# Recognition of Neptunomonas MsrA by an antibody Fv

The target is peptide methionine sulfoxide reductase MsrA from Neptunomonas.

Target sequence: MNQLATFAAGCFWTAEEKFSSLDGIQETIVGYMGGTVREPTYQDVCNHTTGHAEVVQITYDPEKISYEQLLSTFWEIHNPISNNQLEQDKSPQHRSIIFFHSDNQKIEAEQSKRLMEESRASSIISKIIPVTTFWNAEEEHQQYLAKHSIKNE

Starting Fv, numbered sequentially along each chain: VH: QVHLQQSGAELLRPGTSVKMSCKASGYTFDFSYWGWTKQRPGHGLEWIGDIMLLDGATNYNEKFKGKATLTADKSSSTAYMQFSSLTSEDSAIYYCARRTIPLRSRERQYYWGQGTSVTVSS VL: DIILTQDELSNPVTSGESVSISCRSSKSLLDDDGDSDLNWFLQRPGQSPQLLIYLPPNNASGVSDRFSGSGSGTDFTLEISRVKAEDVGVYYCQQYLGSPKTFGGGTKLEIK

A model of the two together, with the target as the first chain:
């Protein structure tokens, strides 16, 4: 049975490329989550008026890839330590969030964050919160880097 | 259970370098990091640095930047520490430790190797 | 650097007694989650360190409930009840709130 995972890890073009390349991923969709504005556009989110973050939502086969492995990729693709807070304040749509779909995901996310804090001897600024309404990003943003890599060749 | 096996004792000349190893047995890769600690008689324990196995990210004690280099090999579950420009003050026991959190548990796992004795003499 | 200060025990301890070991931090060790980022280790003679307490008051897996950690922020205590011969060694606190990670100077426990 396929499962869902949702991450905000900076620019969703880059995040989608990284997650979609993993074995066991059935589908990736980029979008917006965590704010209050309904039906936001990319421009609305970039204007910092919606409260949404850029997210990638991942459909995965738990027989082929674990949530732990997805968390591994999440932490690998960005560095959300406390000395980067200024960068997140400037581009809040690129902030670090793990949106959990279950209590098991919450537990695993919390433990992985704790380990990162111990190793860095620094606070990790990533938030761990329940999923909310997922708003699809415009089709032009889906698989953006794959589409533009082909275009550039 | 994780068991950490460190490389054997070293007798070295000043000005040379040494590379120590620390191999974990038992488990495949988890969320974990390796830490290295120096112990000289009369000086207690001194943290050198950590390496996150997942992404190779390092965090050094500033005192040891440029002196110590931490690396790791996921496939062999082995961490390495290289010390350069050895002096008599580098004579010590060097411990590696692996910190692992089983993600579905609040249990904390922190295992130490047996130590590598380094002696630097002319 | 965050300085951890541990007091010495003045005398060897009688087997079966309780003992308290202190660790004081120059800076609060409270993290953003309200936990104190402190470990307690025991190094027995000729052995490598062993984790006893993490994020006080939590005992590490397999550590006897004779060991009890308490305190928060800057003042921490390790309590050892019914001291046994196997408890002999040096007890270190370690903080990892800030870089560099630092250890206390150690508290040696001896039994008479």
């Amino acid at each position: 049975m396929n499962q869902l995972a949702t991450f905000a890890a900076g620019c969703f073009w880059t995040a989608e490329e990284k997650f979609s390349s993993l074995d066991g991923i059935q589908e990736t969709i980029v979008g917006y989550m965590g704010g209050t504005v309904r039906e936001p556009t990319y421009q609305d989110v970039c204007n910092h008026t919606t409260g949404h973050a850029e997210v990638v939502q991942i459909t995965y086969d738990p027989e082929k890839i674990s949530y732990e492995q997805l968390l591994s990729t999440f932490w690998e693709i960005h560095n959300p330590i406390s000395n980067n807070q200024l960068e997140q304040d400037k581009s809040p749509q690129h902030r670090s969030i793990i949106f959990f779909h279950s209590d098991n995901q919450k537990i695993e996310a919390e433990q992985s964050k704790r380990l990162m804090e111990e190793s860095r001897a620094s606070s990790i600024i990533s938030k761990i919160i329940p999923v909310t309404t997922f708003w699809n990003a415009e089709e032009e943003h889906q698989q953006y880097l794959a589409k533009h890599s082909i275009k550039n060749e | 259970q994780v068991h950490l096996q460190q490389s054997g004792a070293e007798l070295l000349r000043p000005g040379t370098s040494v590379k120590m190893s620390c191999k974990a047995s038992g488990y495949t890769f988890d969320f974990s990091y390796w830490g290295w600690t120096k112990q000289r008689p009369g000086h207690g324990l001194e943290w050198i640095g950590d390496i996150m196995l997942l992404d190779g990210a390092t965090n050094y004690n500033e005192k040891f930047k440029g002196k110590a280099t931490l690396t790791a090999d996921k496939s062999s579950s082995t961490a390495y520490m290289q010390f350069s420009s050895l002096t008599s003050e580098d004579s010590a026991i060097y411990y590696c430790a692996r910190r692992t959190i089983p993600l579905r548990s609040r249990e904390r796992q922190y295992y130490w190797g047996q130590g590598t004795s380094v002696t630097v003499s002319s | 650097d965050i300085i951890l200060t541990q007091d010495e025990l003045s005398n060897p301890v009688t087997s079966g007694e309780s003992v308290s070991i202190s660790c004081r931090s120059s800076k609060s060790l409270l993290d953003d989650d309200g936990d104190s980022d402190l470990n307690w280790f025991l190094q027995r003679p000729g052995q490598s360190p062993q984790l006893l307490i993490y994020l006080p008051p939590n005992n590490a897996s397999g550590v006897s409930d004779r060991f009890s950690g308490s305190g928060s922020g800057t003042d921490f205590t390790l309590e050892i009840s019914r001291v046994k011969a196997e408890d002999v060694g040096v007890y270190y606190c370690q903080q990892y709130l800030g870089s560099p990670k630092t250890f206390g100077g150690g508290t040696k426990l001896e039994i008479k």

All structures and binding effects described here come from computation, not from measurement.

## 1. VL D35P, G98T and K101S

The VL edits are D to P at position 35, G to T at 98 and K to S at 101. In the parent, the best design so far, VL D35 forms a salt bridge with target R114, and VL G98 grazes target A121. VL K101 contacts that alanine and hydrogen-bonds to the backbone of target E118.

The edits are predicted to reduce affinity. The variant cannot be placed reliably, but the loss of both polar contacts is a plausible cause.

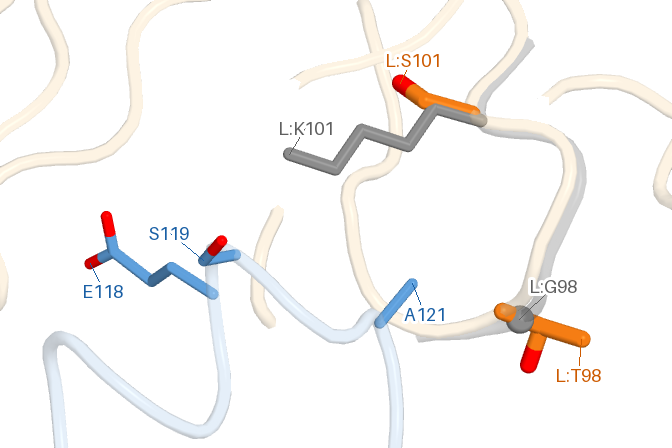
VL K101S and G98T are overlaid on the parent's pose beside target E118, S119 and A121, with old side chains gray, new ones orange and target residues blue. Throughout, dashed lines are the polar contacts of just the one model drawn; a bond that most other predictions lack is treated as absent in the text.

## 2. VH S32A and S105T, VL Y96L

VH changes from S to A at position 32 and S to T at 105, and VL from Y to L at 96. The old residues respectively brush target L115, make a backbone hydrogen bond to Q111 and rest against E118.

With these edits, the binder is predicted to hold about as tightly, and the parent stays. The pose shifts, and none of the new residues keeps a steady contact. Gains elsewhere, including a salt bridge from VH K74 to target E76, may compensate.

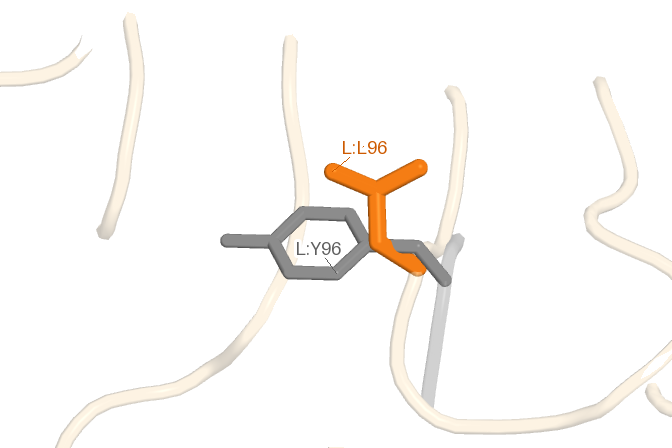
VL Y96L is shown with the parent overlaid on the new pose.

## 3. VH Y33F

The edit is Y to F at VH position 33, where the ring lies against target L115, E118 and S119.

Predicted affinity improves, and this variant becomes the parent. Phenylalanine keeps the same partners while the pose shifts, bringing VH F29, F31 and L54 against target E68, M116 and E76, respectively. VH D30 escapes the like charge of target E68, although hydrogen bonds to target Q111 and R120 lapse. Removing the hydroxyl seems to allow a better overall fit.

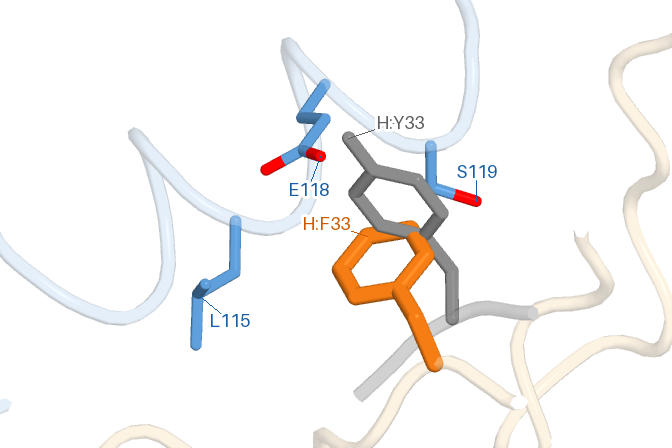
VH Y33F is shown with target L115, E118 and S119.

## 4. VH I101F and L103N, VL D33S

VH changes from I to F at position 101 and L to N at 103, and VL from D to S at 33. VH I101 touches target L115, VH L103 nestles among target E68, E108, Q111 and S112, and VL D33 pairs with target R114.

Computed affinity falls far below the parent's. No dependable structure emerges, so crowding, lost nonpolar contact and the missing salt bridge remain only possible causes.

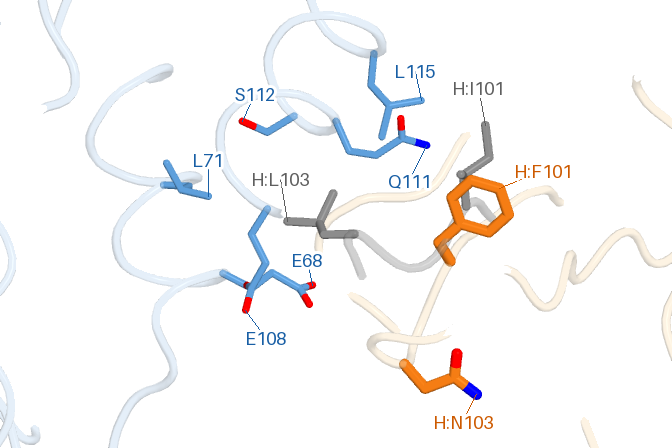
VH L103N and I101F are overlaid on the parent's pose near target E68, L71, E108, Q111, S112 and L115.

## 5. VH M52F, VL D33Y and G98E

VH changes from M to F at position 52, and VL from D to Y at 33 and G to E at 98. VH M52 contacts target S119, VL D33 pairs with target R114, and VL G98 has no steady partner.

Owing to these edits, the modelled complex strengthens greatly, and all are carried forward. VH F52 covers target L115, M116 and S119. VL Y33 lies against target R114 and hydrogen-bonds to E117, while VL D35 takes up a salt bridge to that arginine. VL E98 makes no lasting contact, so the new rings are the likelier contributors, though neither is tested alone.

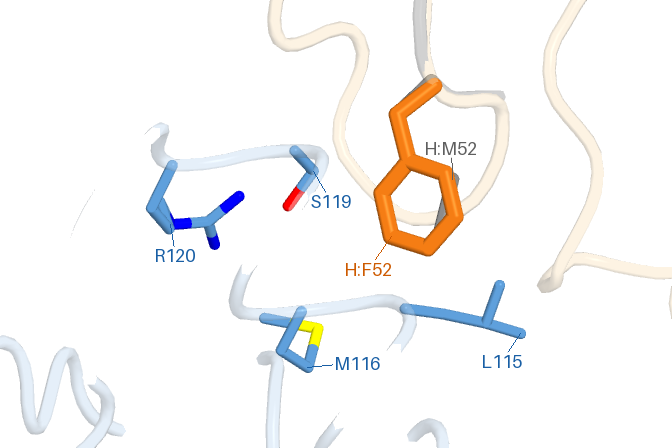
VH M52F is shown with target L115, M116, S119 and R120.

## 6. VH Y27W and L54K, VL Y33I

VH changes from Y to W at position 27 and L to K at 54, and VL from Y to I at 33. VH Y27 has no steady target partner, VH L54 leans on target S72, W75 and E76, and VL Y33 engages target R114 and E117.

Binding is expected to be much looser, and the pose is uncertain. Lysine may be costly to bury beside target W75, and isoleucine cannot supply tyrosine's hydrogen bond.

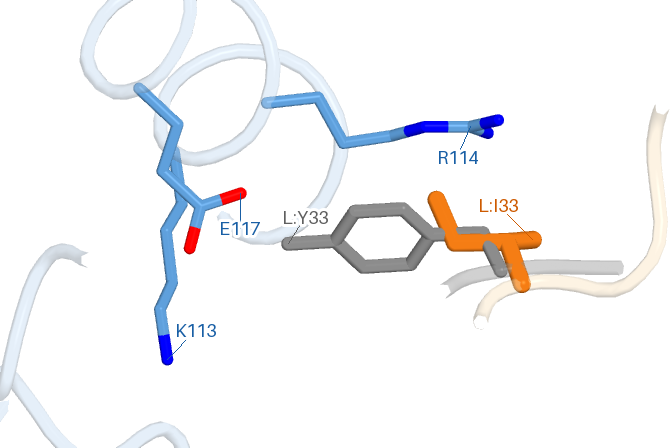
VL Y33I is overlaid on the parent's pose beside target K113, R114 and E117.

## 7. VH S105T

The edit is S to T at VH position 105, which only skims target Q111.

It is predicted to be affinity-neutral and is not kept. VH T105 makes a backbone hydrogen bond to target Q111, perhaps gaining little over a bond to water.

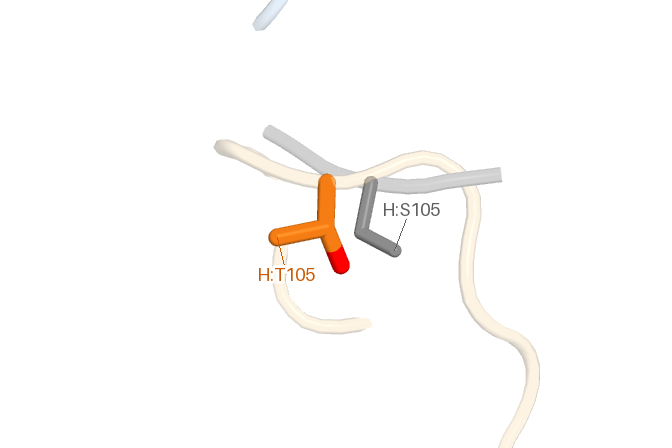
VH S105T is shown in close-up.

## 8. VH A57V and L103I, VL D31E

VH changes from A to V at position 57 and L to I at 103, and VL from D to E at 31. VH A57 grazes target S119 and R120, VH L103 sits among target E68, E108, Q111 and S112, and VL D31 pairs with target R114.

With these edits, the binder is predicted to hold far less tightly. Each new residue keeps its predecessor's partners, so the contacts do not explain the drop.

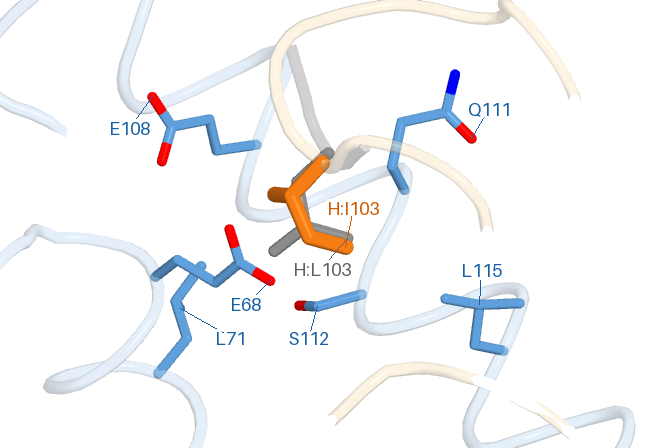
VH L103I is shown with target E68, L71, E108, Q111, S112 and L115.

## 9. VH F31V and A57D, VL Y33D

VH changes from F to V at position 31 and A to D at 57, and VL from Y to D at 33. VH F31 fits among target E68, L71, S72, W75, S112 and L115. VH A57 skims target S119 and R120, and VL Y33 engages target R114 and E117.

Predicted affinity declines steeply, leaving no trustworthy pose. Valine probably underfills the space between the target's helices, and VL D33 may repel target E117.

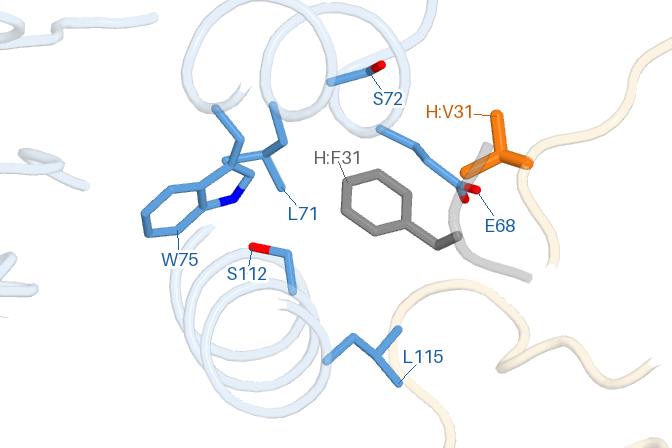
VH F31V is overlaid on the parent's pose among target E68, L71, S72, W75, S112 and L115.

## 10. VH F33V, N59K and L103V

The VH edits are F to V at position 33, N to K at 59 and L to V at 103. VH F33 contacts target E118 and S119, VH N59 hydrogen-bonds to that serine's backbone, and VH L103 lies between target E68 and E108.

Computed affinity decreases sharply relative to the parent. The binding geometry is unresolved, but the valines may be too short to preserve the packing.

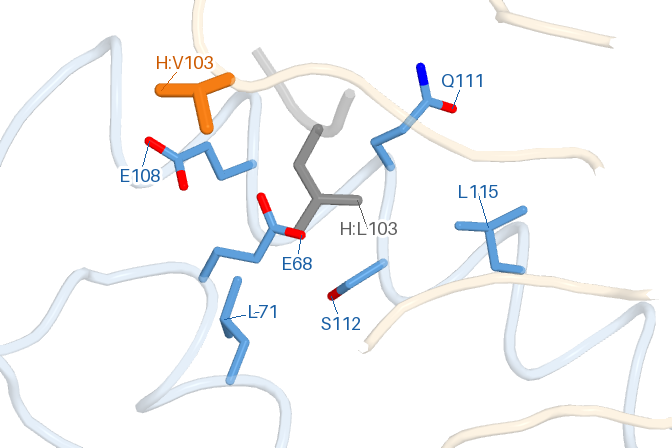
VH L103V is overlaid on the parent's pose near target E68, L71, E108, Q111, S112 and L115.

## 11. VH G56L and R106G, VL D32K

VH changes from G to L at position 56 and R to G at 106, and VL from D to K at 32. VH R106 lies near the like-charged target R114, while the other two lack steady contacts.

Owing to these edits, the modelled complex strengthens, and the variant becomes the parent. VL K32 forms a salt bridge with target E117, VH G106 brushes target Q111, and VH L56 finds no lasting partner. Trading a repulsion for an attraction probably helps, though the contributions are not separated.

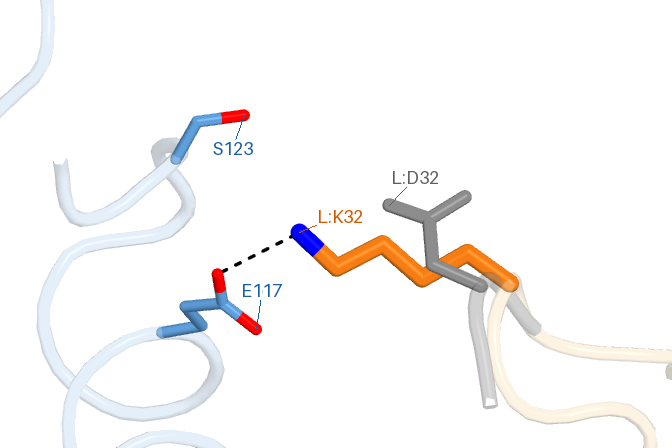
VL D32K is shown with target E117 and S123.

## 12. VH Y27Q, N59R and L103S

The VH edits are Y to Q at position 27, N to R at 59 and L to S at 103. VH Y27 lacks a steady contact, and VH N59 bonds to the backbone of target S119. VH L103 fills its usual site, now with a backbone hydrogen bond to target E68.

Binding is expected to be far looser. VH R59 gains a salt bridge to target E118, but VH Q27 and S103 have no stable partners, and VH R104 loses its bridge to target E108. The new ion pair apparently cannot offset these losses.

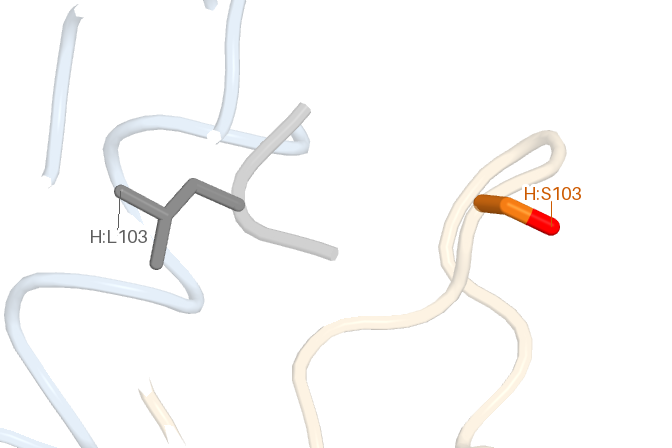
VH L103S is shown with the parent overlaid on the new pose.

## 13. VH F31P, F33L and L103I

The VH edits are F to P at position 31, F to L at 33 and L to I at 103. The old residues respectively occupy the site around target W75, cover E118 and S119, and sit between E68 and E108.

The set is predicted to be strongly affinity-reducing, and no pose is secure. Removing both rings probably costs packing, and proline may distort its loop.

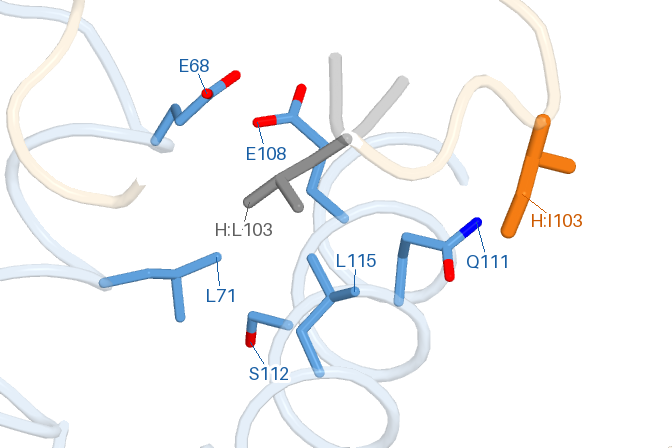
VH L103I is overlaid on the parent's pose near target E68, L71, E108, Q111, S112 and L115.

## 14. VH G106N, VL K32Y and Y96Q

VH changes from G to N at position 106, and VL from K to Y at 32 and Y to Q at 96. VL K32 pairs with target E117, while VH G106 and VL Y96 lightly touch target Q111 and E118, respectively.

With these edits, the binder is predicted to hold less tightly. VL Y32 has no steady partner, and the other new residues make only glancing contacts. The lost salt bridge is the likeliest cause.

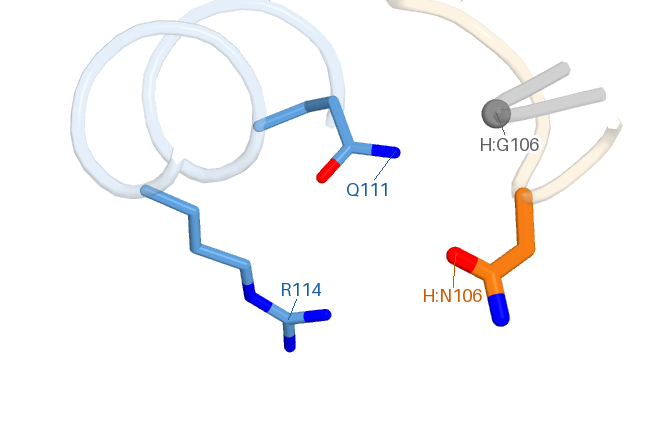
VH G106N is shown with target Q111 and R114.

## 15. VH D30L

The edit is D to L at VH position 30, where aspartate touches and hydrogen-bonds to target S72.

Predicted affinity declines from the parent's. VH L30 instead makes a backbone hydrogen bond to target E68, VH F29 loses contact with that glutamate, and VH D50 approaches the like-charged target E118. A polar partner for target S72 seems preferable here.

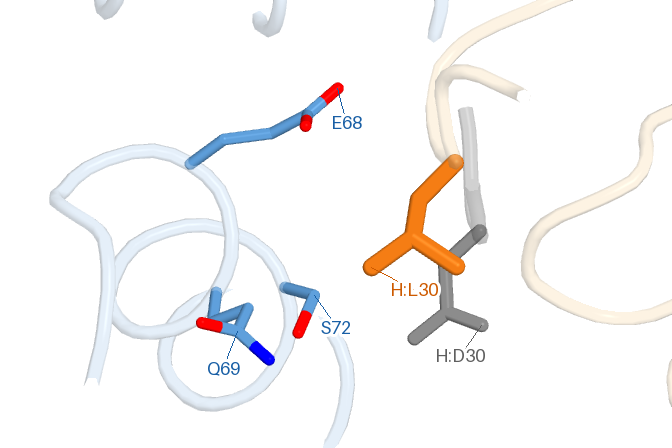
VH D30L is shown with target E68, Q69 and S72.

## What the target asks of a binder

The best design is variant 11, predicted to bind far more tightly than the starting Fv. It carries VH Y33F, M52F, G56L and R106G, with VL D32K, D33Y and G98E.

Final sequence: VH: QVHLQQSGAELLRPGTSVKMSCKASGYTFDFSFWGWTKQRPGHGLEWIGDIFLLDLATNYNEKFKGKATLTADKSSSTAYMQFSSLTSEDSAIYYCARRTIPLRSGERQYYWGQGTSVTVSS VL: DIILTQDELSNPVTSGESVSISCRSSKSLLDKYGDSDLNWFLQRPGQSPQLLIYLPPNNASGVSDRFSGSGSGTDFTLEISRVKAEDVGVYYCQQYLESPKTFGGGTKLEIK

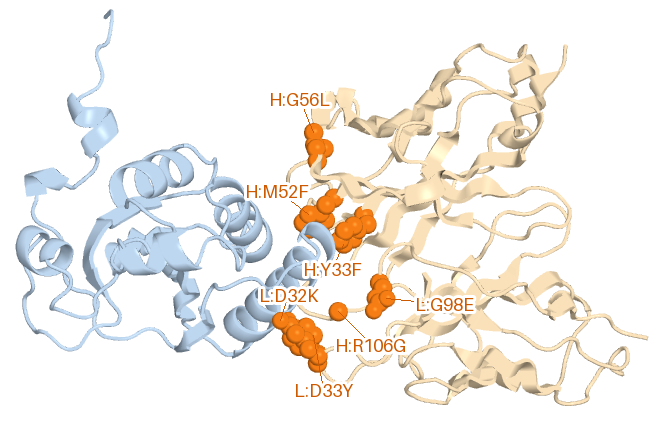
The final complex shows the target in pale blue, the binder in pale orange and side chains that differ from the start as orange spheres.

The predictions favor large nonpolar side chains against the target's helices: VH F31 beside target L71 and W75, VH F33 and F52 along target L115 to S119, and leucines at VH 54 and 103. At VH 33, phenylalanine is preferred to tyrosine.

Around this core they favor complementary polar groups. Target R114 takes VL D31, D35 and the ring of VL Y33, while target E117 takes that tyrosine's hydrogen bond and VL K32. VH D30 suits target S72. The best design also pairs VH R104 with target E108, VH R99 and VL K101 with target E118, and VH D55 with target R120.

The predictions disfavor shrinking the core side chains, removing the VL ion pairs without replacement, or placing positive charge beside target R114. Every variant that replaces VH L103 fares far worse, even with isoleucine. Each of those also carries other edits, so this preference, like most here, is inferred from combinations.